# Mutating a minibinder against Xenopus tropicalis galectin

The target is a galectin from Xenopus tropicalis.

Target sequence: MDMQPDVKISNLGLHKGHCVEVRGRITKNVNRFAVNLGRDAKNLIMHCNPRFDYSVDKDTIILNAKINDVWGTEQKEPAFPFKAGSETLLIFDFDDCITVHLPDGKEIKFACRFPIDVVNYLDLCGLELTSITVR

Starting binder sequence: SNPNEIVIELSVIYKGERHYIDVISDLIEQKAYAYHRFGDEEQLIFIIDLDTKEVTLNEGASETAKEIRRNFVDLIVDILLSPDEYRRSLQ

Predicted starting complex, target first:
């Protein structure tokens, strides 16, 4: 299976009070993977980036936002319920903040760093998407 | 952007070159259209009826597009259905 697509979704239409569930398989031998949510590729309300071994980070979840293509300050989280090559599930609750529900049941909160009423954009890196659920 | 559509773009390396599948889900018509795009060429490769979940293949598509389609039609269905149902529920 050498054909692994990069996937981008536009006009997702996720309003506050709702969530998106992202299920996929973490690519074998990656040093990190990411799920991005926002207005578009240059304006991300949530960059959720678990790092196995990247830059100075090992087994650390990095959260960030991007505004007009400029990264903000990283939020580092020590929870790391991921294994490369394994299936995983991430749930993103969109409200006054973003809550990330991890596969082990832990939650991480991340502040909305710019005004946004609807999350329209989703993309991924290093995660072989198997399904998306919006509720 | 069109508020009555969901748009999915898949890109993949096929035989050393980047190919795209663009999926346009029309929330009013309740159909999704998938197009293969490579270079200056774009062609319909399948349609999903979002009410019945039936997939209708475009058998006139090129052999390259058909091979790419075979690898991704099931994935596209699996990532589109819930977002489509959610968007329709907002009406």
């Amino acid at each position: 299976m050498d054909m692994q697509p990069d996937v981008k979704i536009s006009n997702l239409g996720l309003h506050k009070g709702h969530c998106v569930e992202v299920r996929g398989r973490i690519t074998k031998n990656v040093n990190r993977f990411a799920v991005n949510l926002g207005r578009d590729a240059k304006n991300l309300i949530m960059h959720c980036n678990p790092r196995f071994d990247y830059s100075v980070d090992k087994d650390t979840i990095i959260l960030n936002a991007k505004i007009n293509d400029v990264w903000g300050t990283e939020q580092k989280e020590p929870a790391f319920p991921f294994k490369a090559g394994s299936e995983t599930l991430l749930i993103f609750d969109f409200d006054d903040c973003i809550t990330v529900h991890l596969p082990d049941g832990k939650e991480i909160k991340f502040a909305c760093r710019f005004p946004i009423d609807v999350v329209n954009y989703l993309d991924l890196c290093g995660l072989e998407l198997t399904s998306i659920t919006v509720r | 952007s069109n508020p009555n559509e969901i748009v999915i773009e898949l890109s993949v390396i096929y035989k050393g070159e980047r190919h795209y599948i663009d999926v346009i889900s029309d929330l009013i018509e309740q159909k999704a259209y998938a197009y293969h795009r490579f270079g200056d060429e774009e062609q319909l490769i399948f349609i999903i009826d979002l009410d019945t979940k039936e997939v209708t293949l475009n058998e006139g598509a090129s052999e390259t597009a058909k091979e790419i389609r075979r690898n991704f039609v099931d994935l596209i269905v699996d990532i589109l259905l819930s977002p489509d149902e959610y968007r329709r529920s907002l009406q």

All structures and binding effects here are computed, and however plausible, none has been measured.

Round 1. L10A/I79V/S82G shortens three binder side chains. L10, in the first strand, rests on target P5. In the helix, I79 lies against target L129 and S131, while S82 contacts target T133 and hydrogen-bonds to the backbone of V134. The variant is predicted to perform far worse than the starting design. It cannot be placed on the target with confidence, so its contacts are unknown. Trimming strand and helix together may remove too much packing surface.

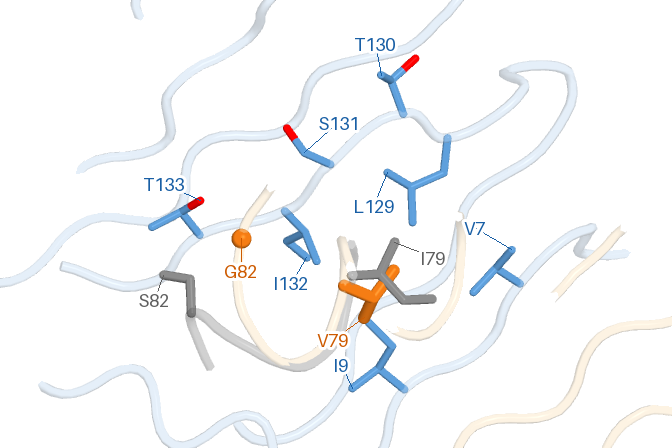
I79V and S82G near target V7, I9 and L129 to T133, with old side chains in gray, new ones in orange and target residues in blue. In every panel, a dashed line is a polar contact in that particular model; the description keeps to bonds found in a majority of the models.

Round 2. Y14H/L75F/Y86W changes binder Y14, which contacts target M3, and L75, which contacts target T130. It also replaces Y86, which hydrogen-bonds to the target backbone at G13 and H15 and nestles against G13, L14, H18 and V134. Relative to the starting design, still the best so far, predicted binding is much worse. The binder shifts: H14 has no stable partner, F75 meets target V7 and L129, and W86 trades the tyrosine's contacts for target I132. Binder S82 also lets go. The larger rings may displace the helix, though no mutation can be singled out.

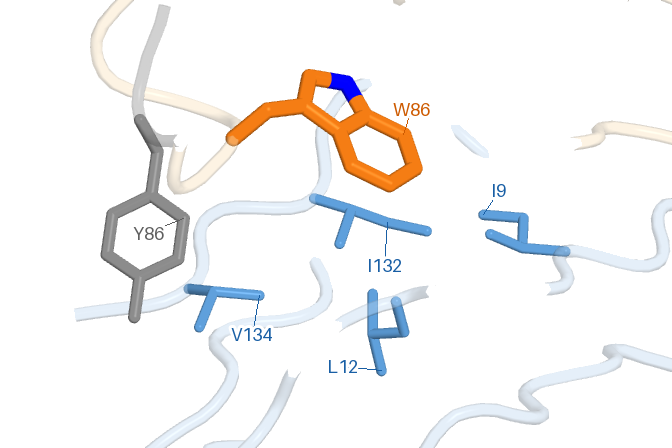
Y86W near target I9, L12, I132 and V134, with the old binder superimposed on the new pose.

Round 3. I79L alters only the branching of the helix residue that lies against target L129 and S131. The modelled binder engages the target far less tightly than the best design so far. L79 contacts target L129 and I132, and binder V12 and L90 pick up contacts. However, binder S82 loses its hydrogen bond and P83 leaves target L12 and V134. The shape of isoleucine probably helps seat the following helical turn.

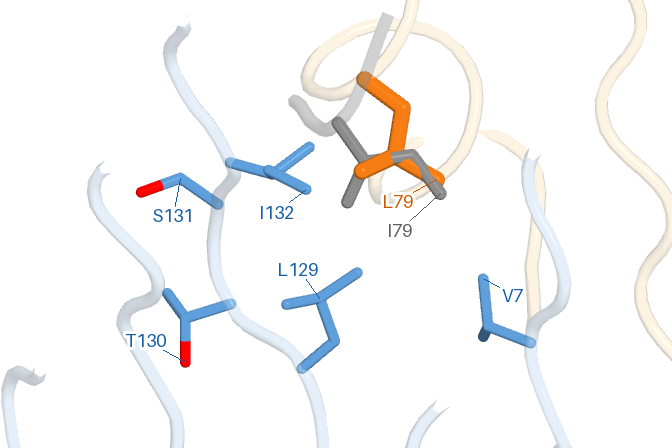
I79L beside target V7 and L129 to I132.

Round 4. D78E lengthens an acidic helix residue that only grazes target T130, S131 and I132. In the prediction, it seems not to matter for binding, and the best design so far stays the same. E78 brushes the same residues, which suggests an edge position with room for either acid.

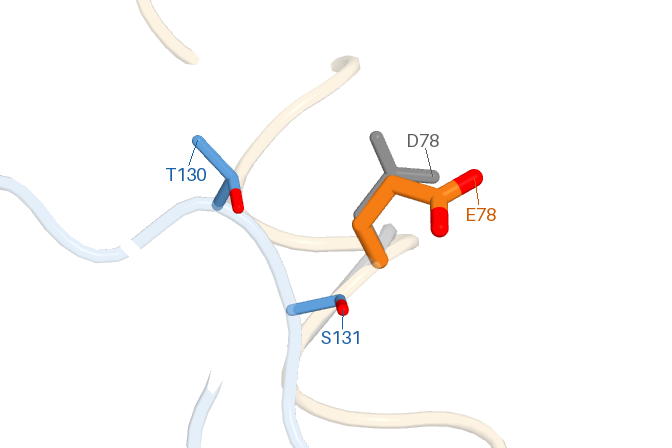
D78E next to target T130 and S131.

Round 5. F72Q/L75F/Y86L acts along the binder helix, where F72 covers target M3 and P5, L75 contacts target T130 and Y86 bonds to the target loop at G13 and H15. Predicted affinity falls far below that of the best design so far. Q72 makes no lasting contact, F75 moves to target L129 and L86 keeps only target V134. Binder V12, Y14 and N71 all leave target M3. Losing both a nonpolar cover and the tyrosine's hydrogen bonds probably weakens two separate patches.

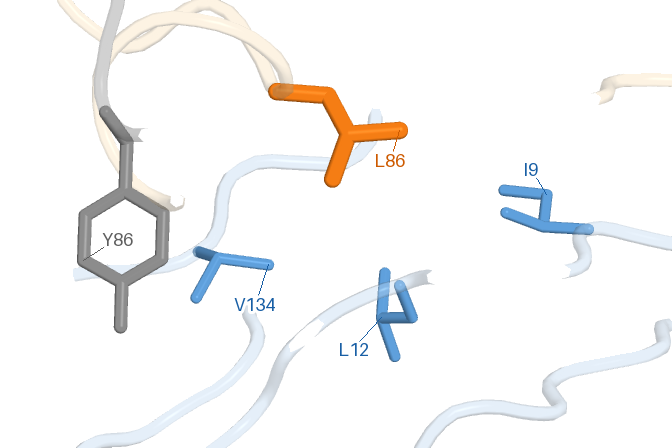
Y86L near target I9, L12 and V134, with the old binder superimposed on the new pose.

Round 6. R18E reverses the charge of a residue in the binder's second strand that forms a salt bridge with target D6. The variant is computed to perform far worse than the best design so far. The binder adopts a different pose, with E18 paired to target K8. An acid is likely repelled by target D6, and the replacement salt bridge does not appear to compensate.

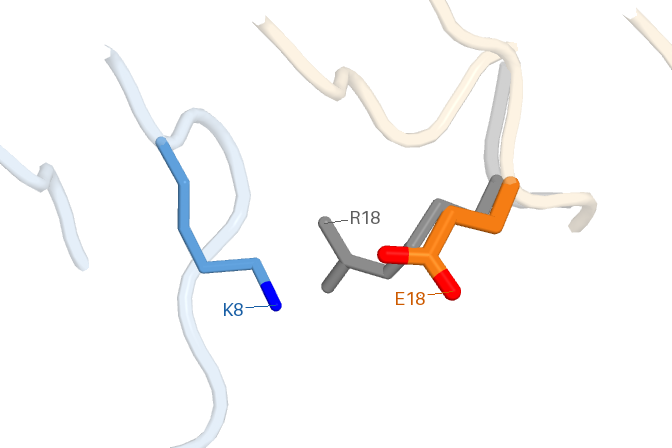
R18E and target K8, with the old binder superimposed on the new pose.

Round 7. L10F puts an aromatic ring at the strand position that rests on target P5. Relative to the best design so far, it is expected to bind much worse. F10 contacts target V7 instead, and the pose shifts. Binder E9 gains a salt bridge with target K8, but V12 and Y14 leave target M3 and S82 leaves target T133. The ring may be too bulky to fit without moving the binder.

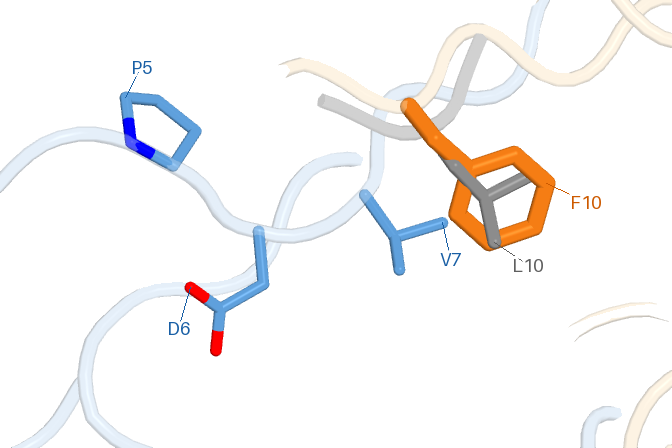
L10F beside target P5, D6 and V7.

Round 8. E5Y/S11H/L90Q changes two binder strand residues that bond through the backbone, E5 to target N11 and S11 to target D6. L90, late in the helix, only skims target G13 and H15. The predicted complex is far less tight than that of the best design so far. The backbone bonds survive, Q90 brushes target H18, and H11 lies against target P5 and D6, bonding to the P5 backbone. Binder L10 loses target P5 and R18 loses its salt bridge. Histidine may crowd these neighbours, although the other mutations could also be responsible.

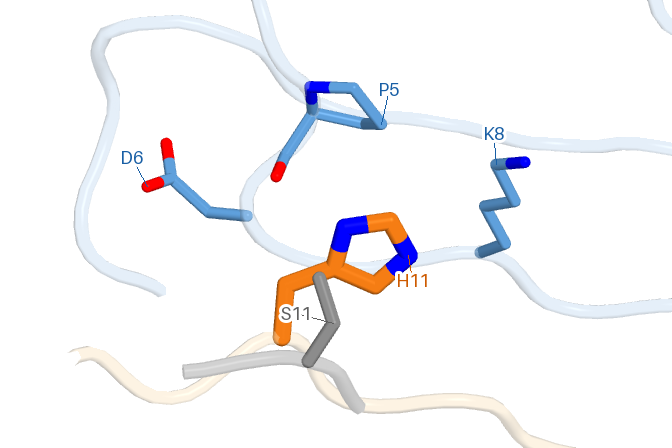
S11H near target P5, D6 and K8.

Round 9. I6T/E9Q/P83Y changes binder I6, which lightly touches target I9, S10 and N11, and E9, which pairs with the backbone of target K8. P83, in the helix, sits against target L12, I132 and V134. In the model, the combination seems to hurt binding badly compared with the best design so far. T6 and Q9 keep the old contacts. Y83 holds only target L12, adding a bond to its backbone, and binder I79, S82 and Y86 each lose a contact. Tyrosine may be too large here, but its effect is not isolated.

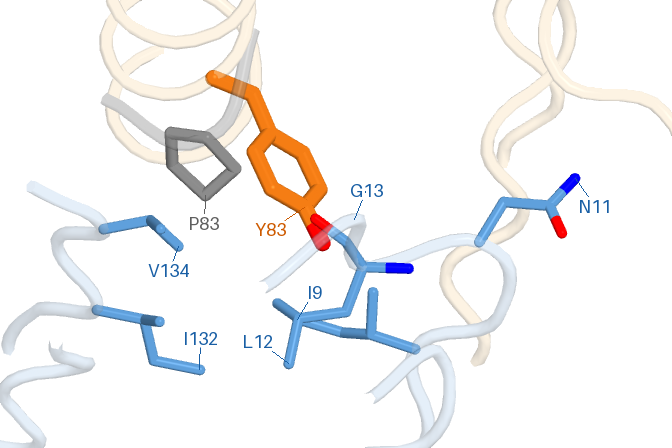
P83Y among target I9, N11, L12, G13, I132 and V134.

Round 10. S11H/L75R/L90N replaces binder S11, paired with target D6, along with L75 on target T130 and L90 at the fringe of target G13 and H15. Predicted affinity goes down from the best design so far. H11 again bonds to the target P5 backbone, N90 brushes target H15 and H18, and salt bridges join R75 to target E128 and binder E9 to target K8. Binder L10, V12 and Y14 lose their hold on target P5 and M3. Exposed salt bridges compete with water and may be worth less than the packing given up.

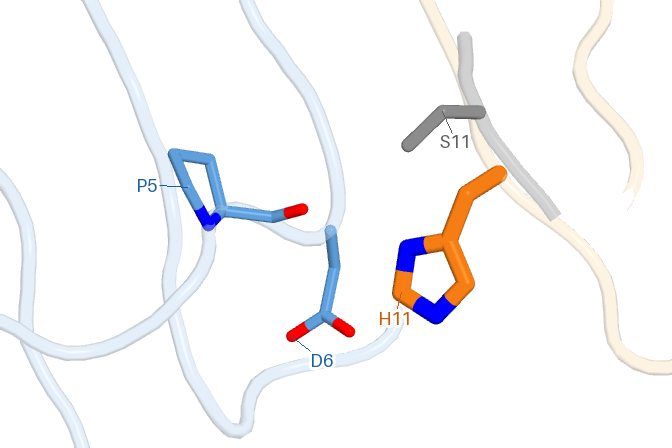
S11H next to target P5 and D6.

Round 11. I6V/V7A/S82A shrinks binder I6, which skims target I9 to N11, and V7, which pairs with the backbone of target S10. It also removes the hydroxyl of S82, which sits at target T133 and V134. The variant's computed performance is far worse than that of the best design so far. A7 keeps its backbone bond, but V6 no longer reaches target I9 and A82 has no stable contact. Binder N2, I8 and L10 lose contacts too. Strand and helix both appear to loosen, so the loss cannot be assigned to one mutation.

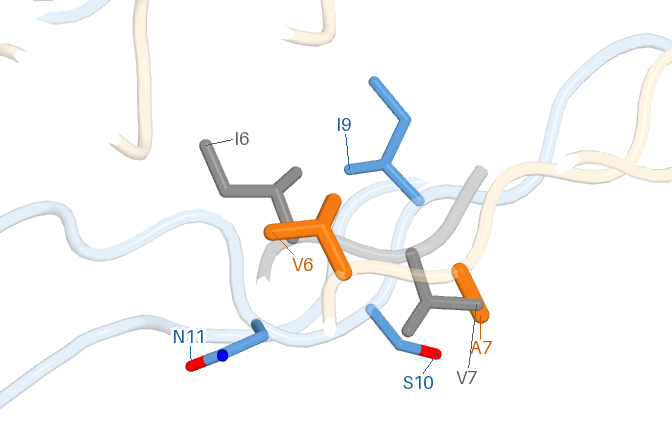
V7A and I6V alongside target I9, S10 and N11.

Round 12. P83Q places a flexible polar side chain at the helix position facing target L12, I132 and V134. Relative to the best design so far, predicted binding is about the same, and the mutation is not kept. Q83 contacts target L12 and bonds to its backbone, and binder Y86 reaches target R135. Binder N2 and E5 release target N11, and I8 leaves target I9. These changes may offset each other, and proline seems replaceable.

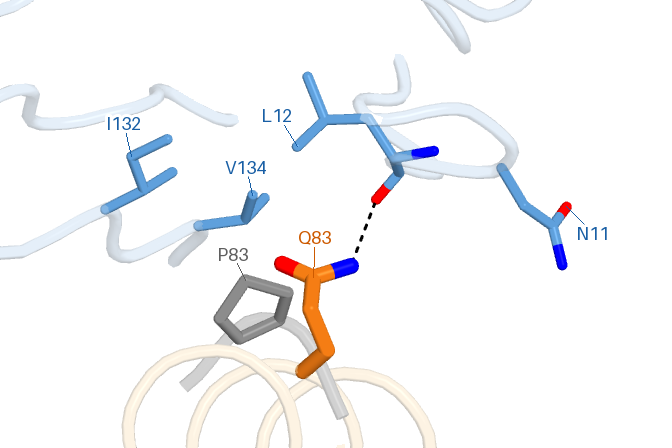
P83Q near target N11, L12, I132 and V134.

Round 13. I6L rearranges the strand side chain that grazes target I9, S10 and N11. The binder is predicted to engage the target more tightly than the best design so far, and I6L is carried forward. L6 also brushes target L12, while binder P83 loses its contact with that residue. Such small changes do not readily explain the gain.

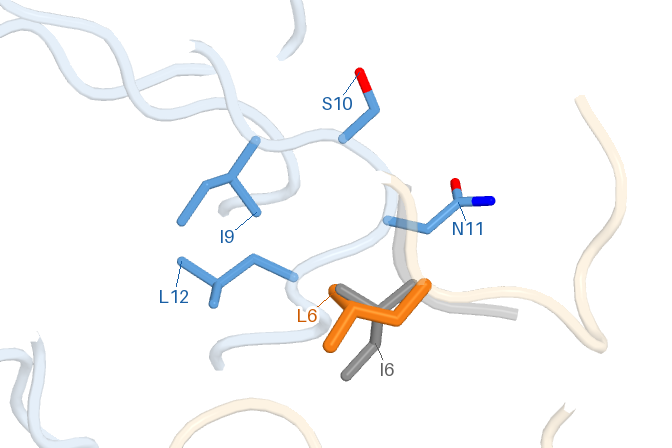
I6L beside target I9, S10, N11 and L12.

Round 14. Y86H puts a smaller polar ring in place of the tyrosine that bonds to the target backbone at G13 and H15 and contacts L14, H18 and V134. It seems not to matter for predicted binding, and the I6L design remains the best so far. H86 keeps the bond to target G13 and lies against H18 and V134. Binder P3 and R87 gain bonds to target N11 as N2 loses its own. Histidine may suffice because it is both flat and able to donate a hydrogen bond, a combination that preserves much of the tyrosine's role.

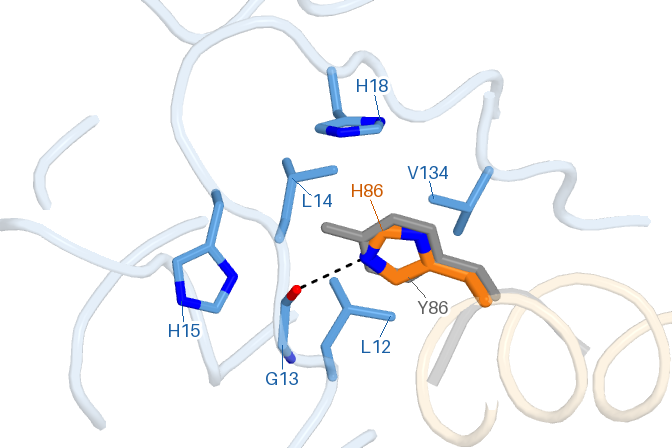
Y86H among target L12 to H15, H18 and V134.

Round 15. N2Q/S11N/I13M changes binder N2, in the opening loop, which has a backbone bond to target N11. It also changes S11, paired with target D6, and I13, which grazes target M3. Predicted affinity holds level with the best design so far, and the mutations are dropped. Q2 only skims target N11, and M13 has no stable partner. Binder N11 adds a bond to the target P5 backbone and E9 pairs with target K8, while L10, V12 and Y14 leave target P5 and M3. Similar losses accompany weaker predicted binding in round 10, so they alone probably do not decide the outcome.

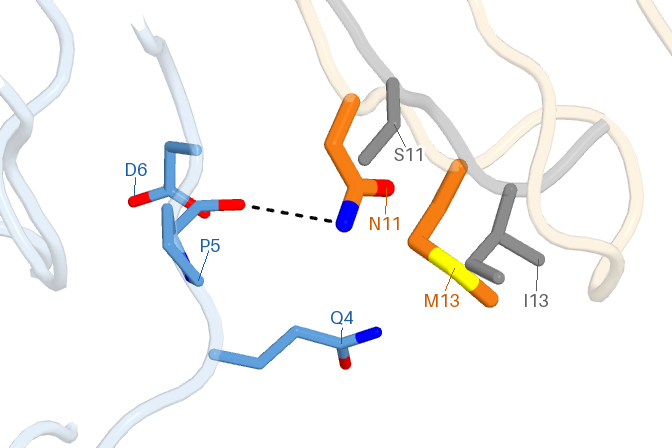
S11N and I13M near target Q4, P5 and D6.

Round 16. E5L swaps an acid for a nonpolar residue at the start of the binder strand, where a backbone bond reaches target N11. The variant is predicted to perform far worse than the best design so far. L5 keeps that bond, and the contacts offer no explanation. Glutamate may matter for the binder's own structure or charge.

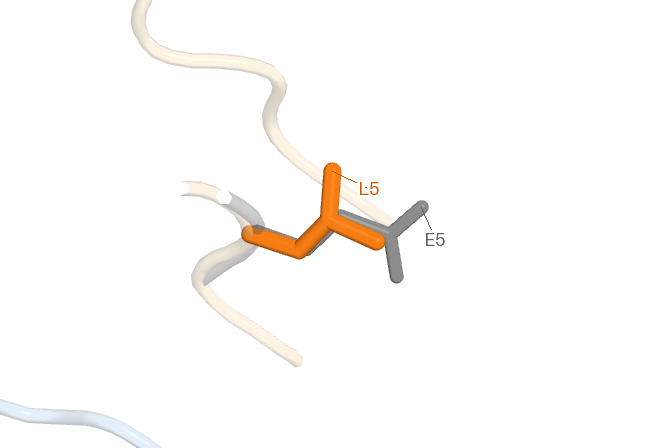
E5L, with no target residue close enough to be drawn.

Round 17. N2Y/L6A/D78N replaces binder N2, bonded to target N11, and two residues with only glancing contacts, L6 along target I9 to L12 and D78 along target T130 to I132. Relative to the best design so far, it is expected to bind much worse. The pose shifts, Y2 has no lasting contact, A6 makes a backbone bond to target S10 and N78 brushes only target T130. Binder I8 leaves target I9, and P83 leaves target I132 and V134. Removing bulk at position 6 may contribute, but the mutations are not separated.

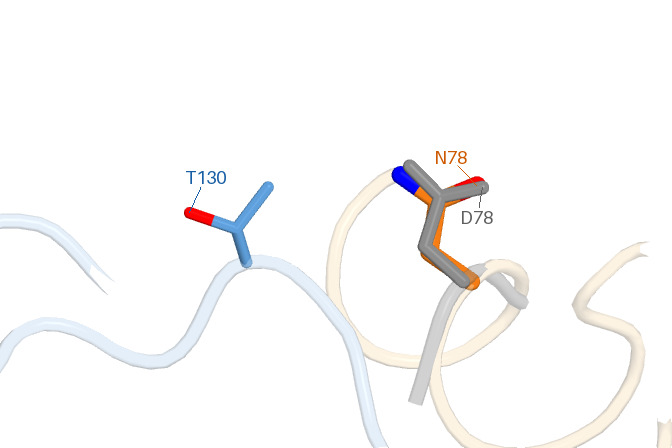
D78N next to target T130.

Round 18. L6I/D74G/P83L restores isoleucine where binder L6 skims target I9 to L12. In the helix it replaces D74, which has no stable target contact, and P83, which rests on target I132 and V134. The modelled binder engages the target more tightly than the best design so far, and all three mutations are kept. I6 now sits against target N11, L83 contacts target V134 and G74 remains out of contact. Binder P3, L75 and Y86 gain target N11, L129 and R135, respectively, while V12, I79 and R87 each give up a contact. Leucine suits a nonpolar patch and may make a more regular helix than proline, but its share of the gain is unknown.

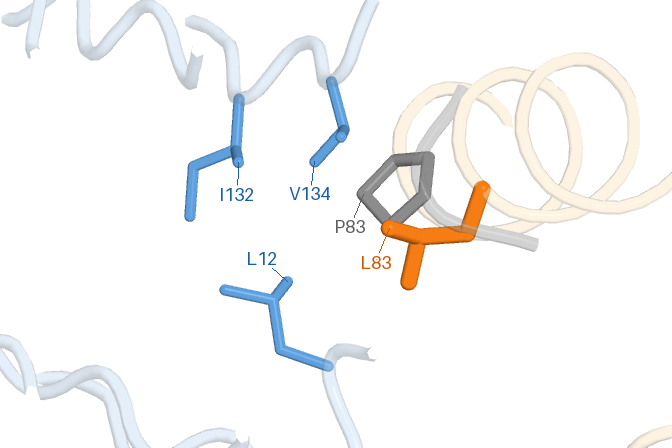
P83L near target L12, I132 and V134.

The round 18 design is the best overall, with a confidently modelled interface and far better predicted binding than the start. Because position 6 has reverted, it differs from the start only by D74G/P83L.

Final binder sequence: SNPNEIVIELSVIYKGERHYIDVISDLIEQKAYAYHRFGDEEQLIFIIDLDTKEVTLNEGASETAKEIRRNFVGLIVDILLSLDEYRRSLQ

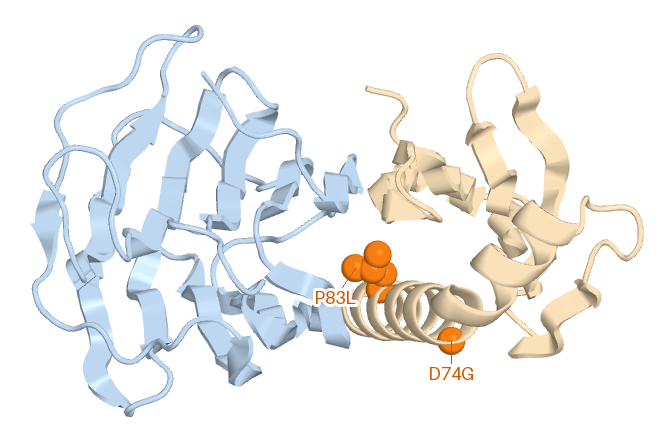
The final complex, with the target in pale blue, the binder in pale orange and the side chains that differ from the start as orange spheres.

The predictions favor a binder that pairs a strand with the target's edge and lays a helix alongside it. Binder V7, E9 and S11 pair with the backbone of target S10, K8 and D6, I8 covers target I9, and N2, P3 and E5 bond to target N11. Position 6 accepts isoleucine or leucine. Glutamate is favored over leucine at 5, leucine over phenylalanine at 10 and arginine over glutamate at 18, even though L10 and R18 are not among the final design's main contacts.

On the helix, the predictions favor medium nonpolar side chains against target L129 to V134: leucine at 75, isoleucine rather than leucine at 79, and leucine at 83, tested only together with G74. Position 82 suits a serine that bonds to the target V134 backbone. Position 86 suits a hydrogen-bonding ring, tyrosine or histidine, beside target G13 and H18. They weigh against an acid facing target D6 and against combinations that put larger rings at 75 or 83 or shrink S82. A new salt bridge is no assurance of better predicted binding, especially when the pose moves to form it.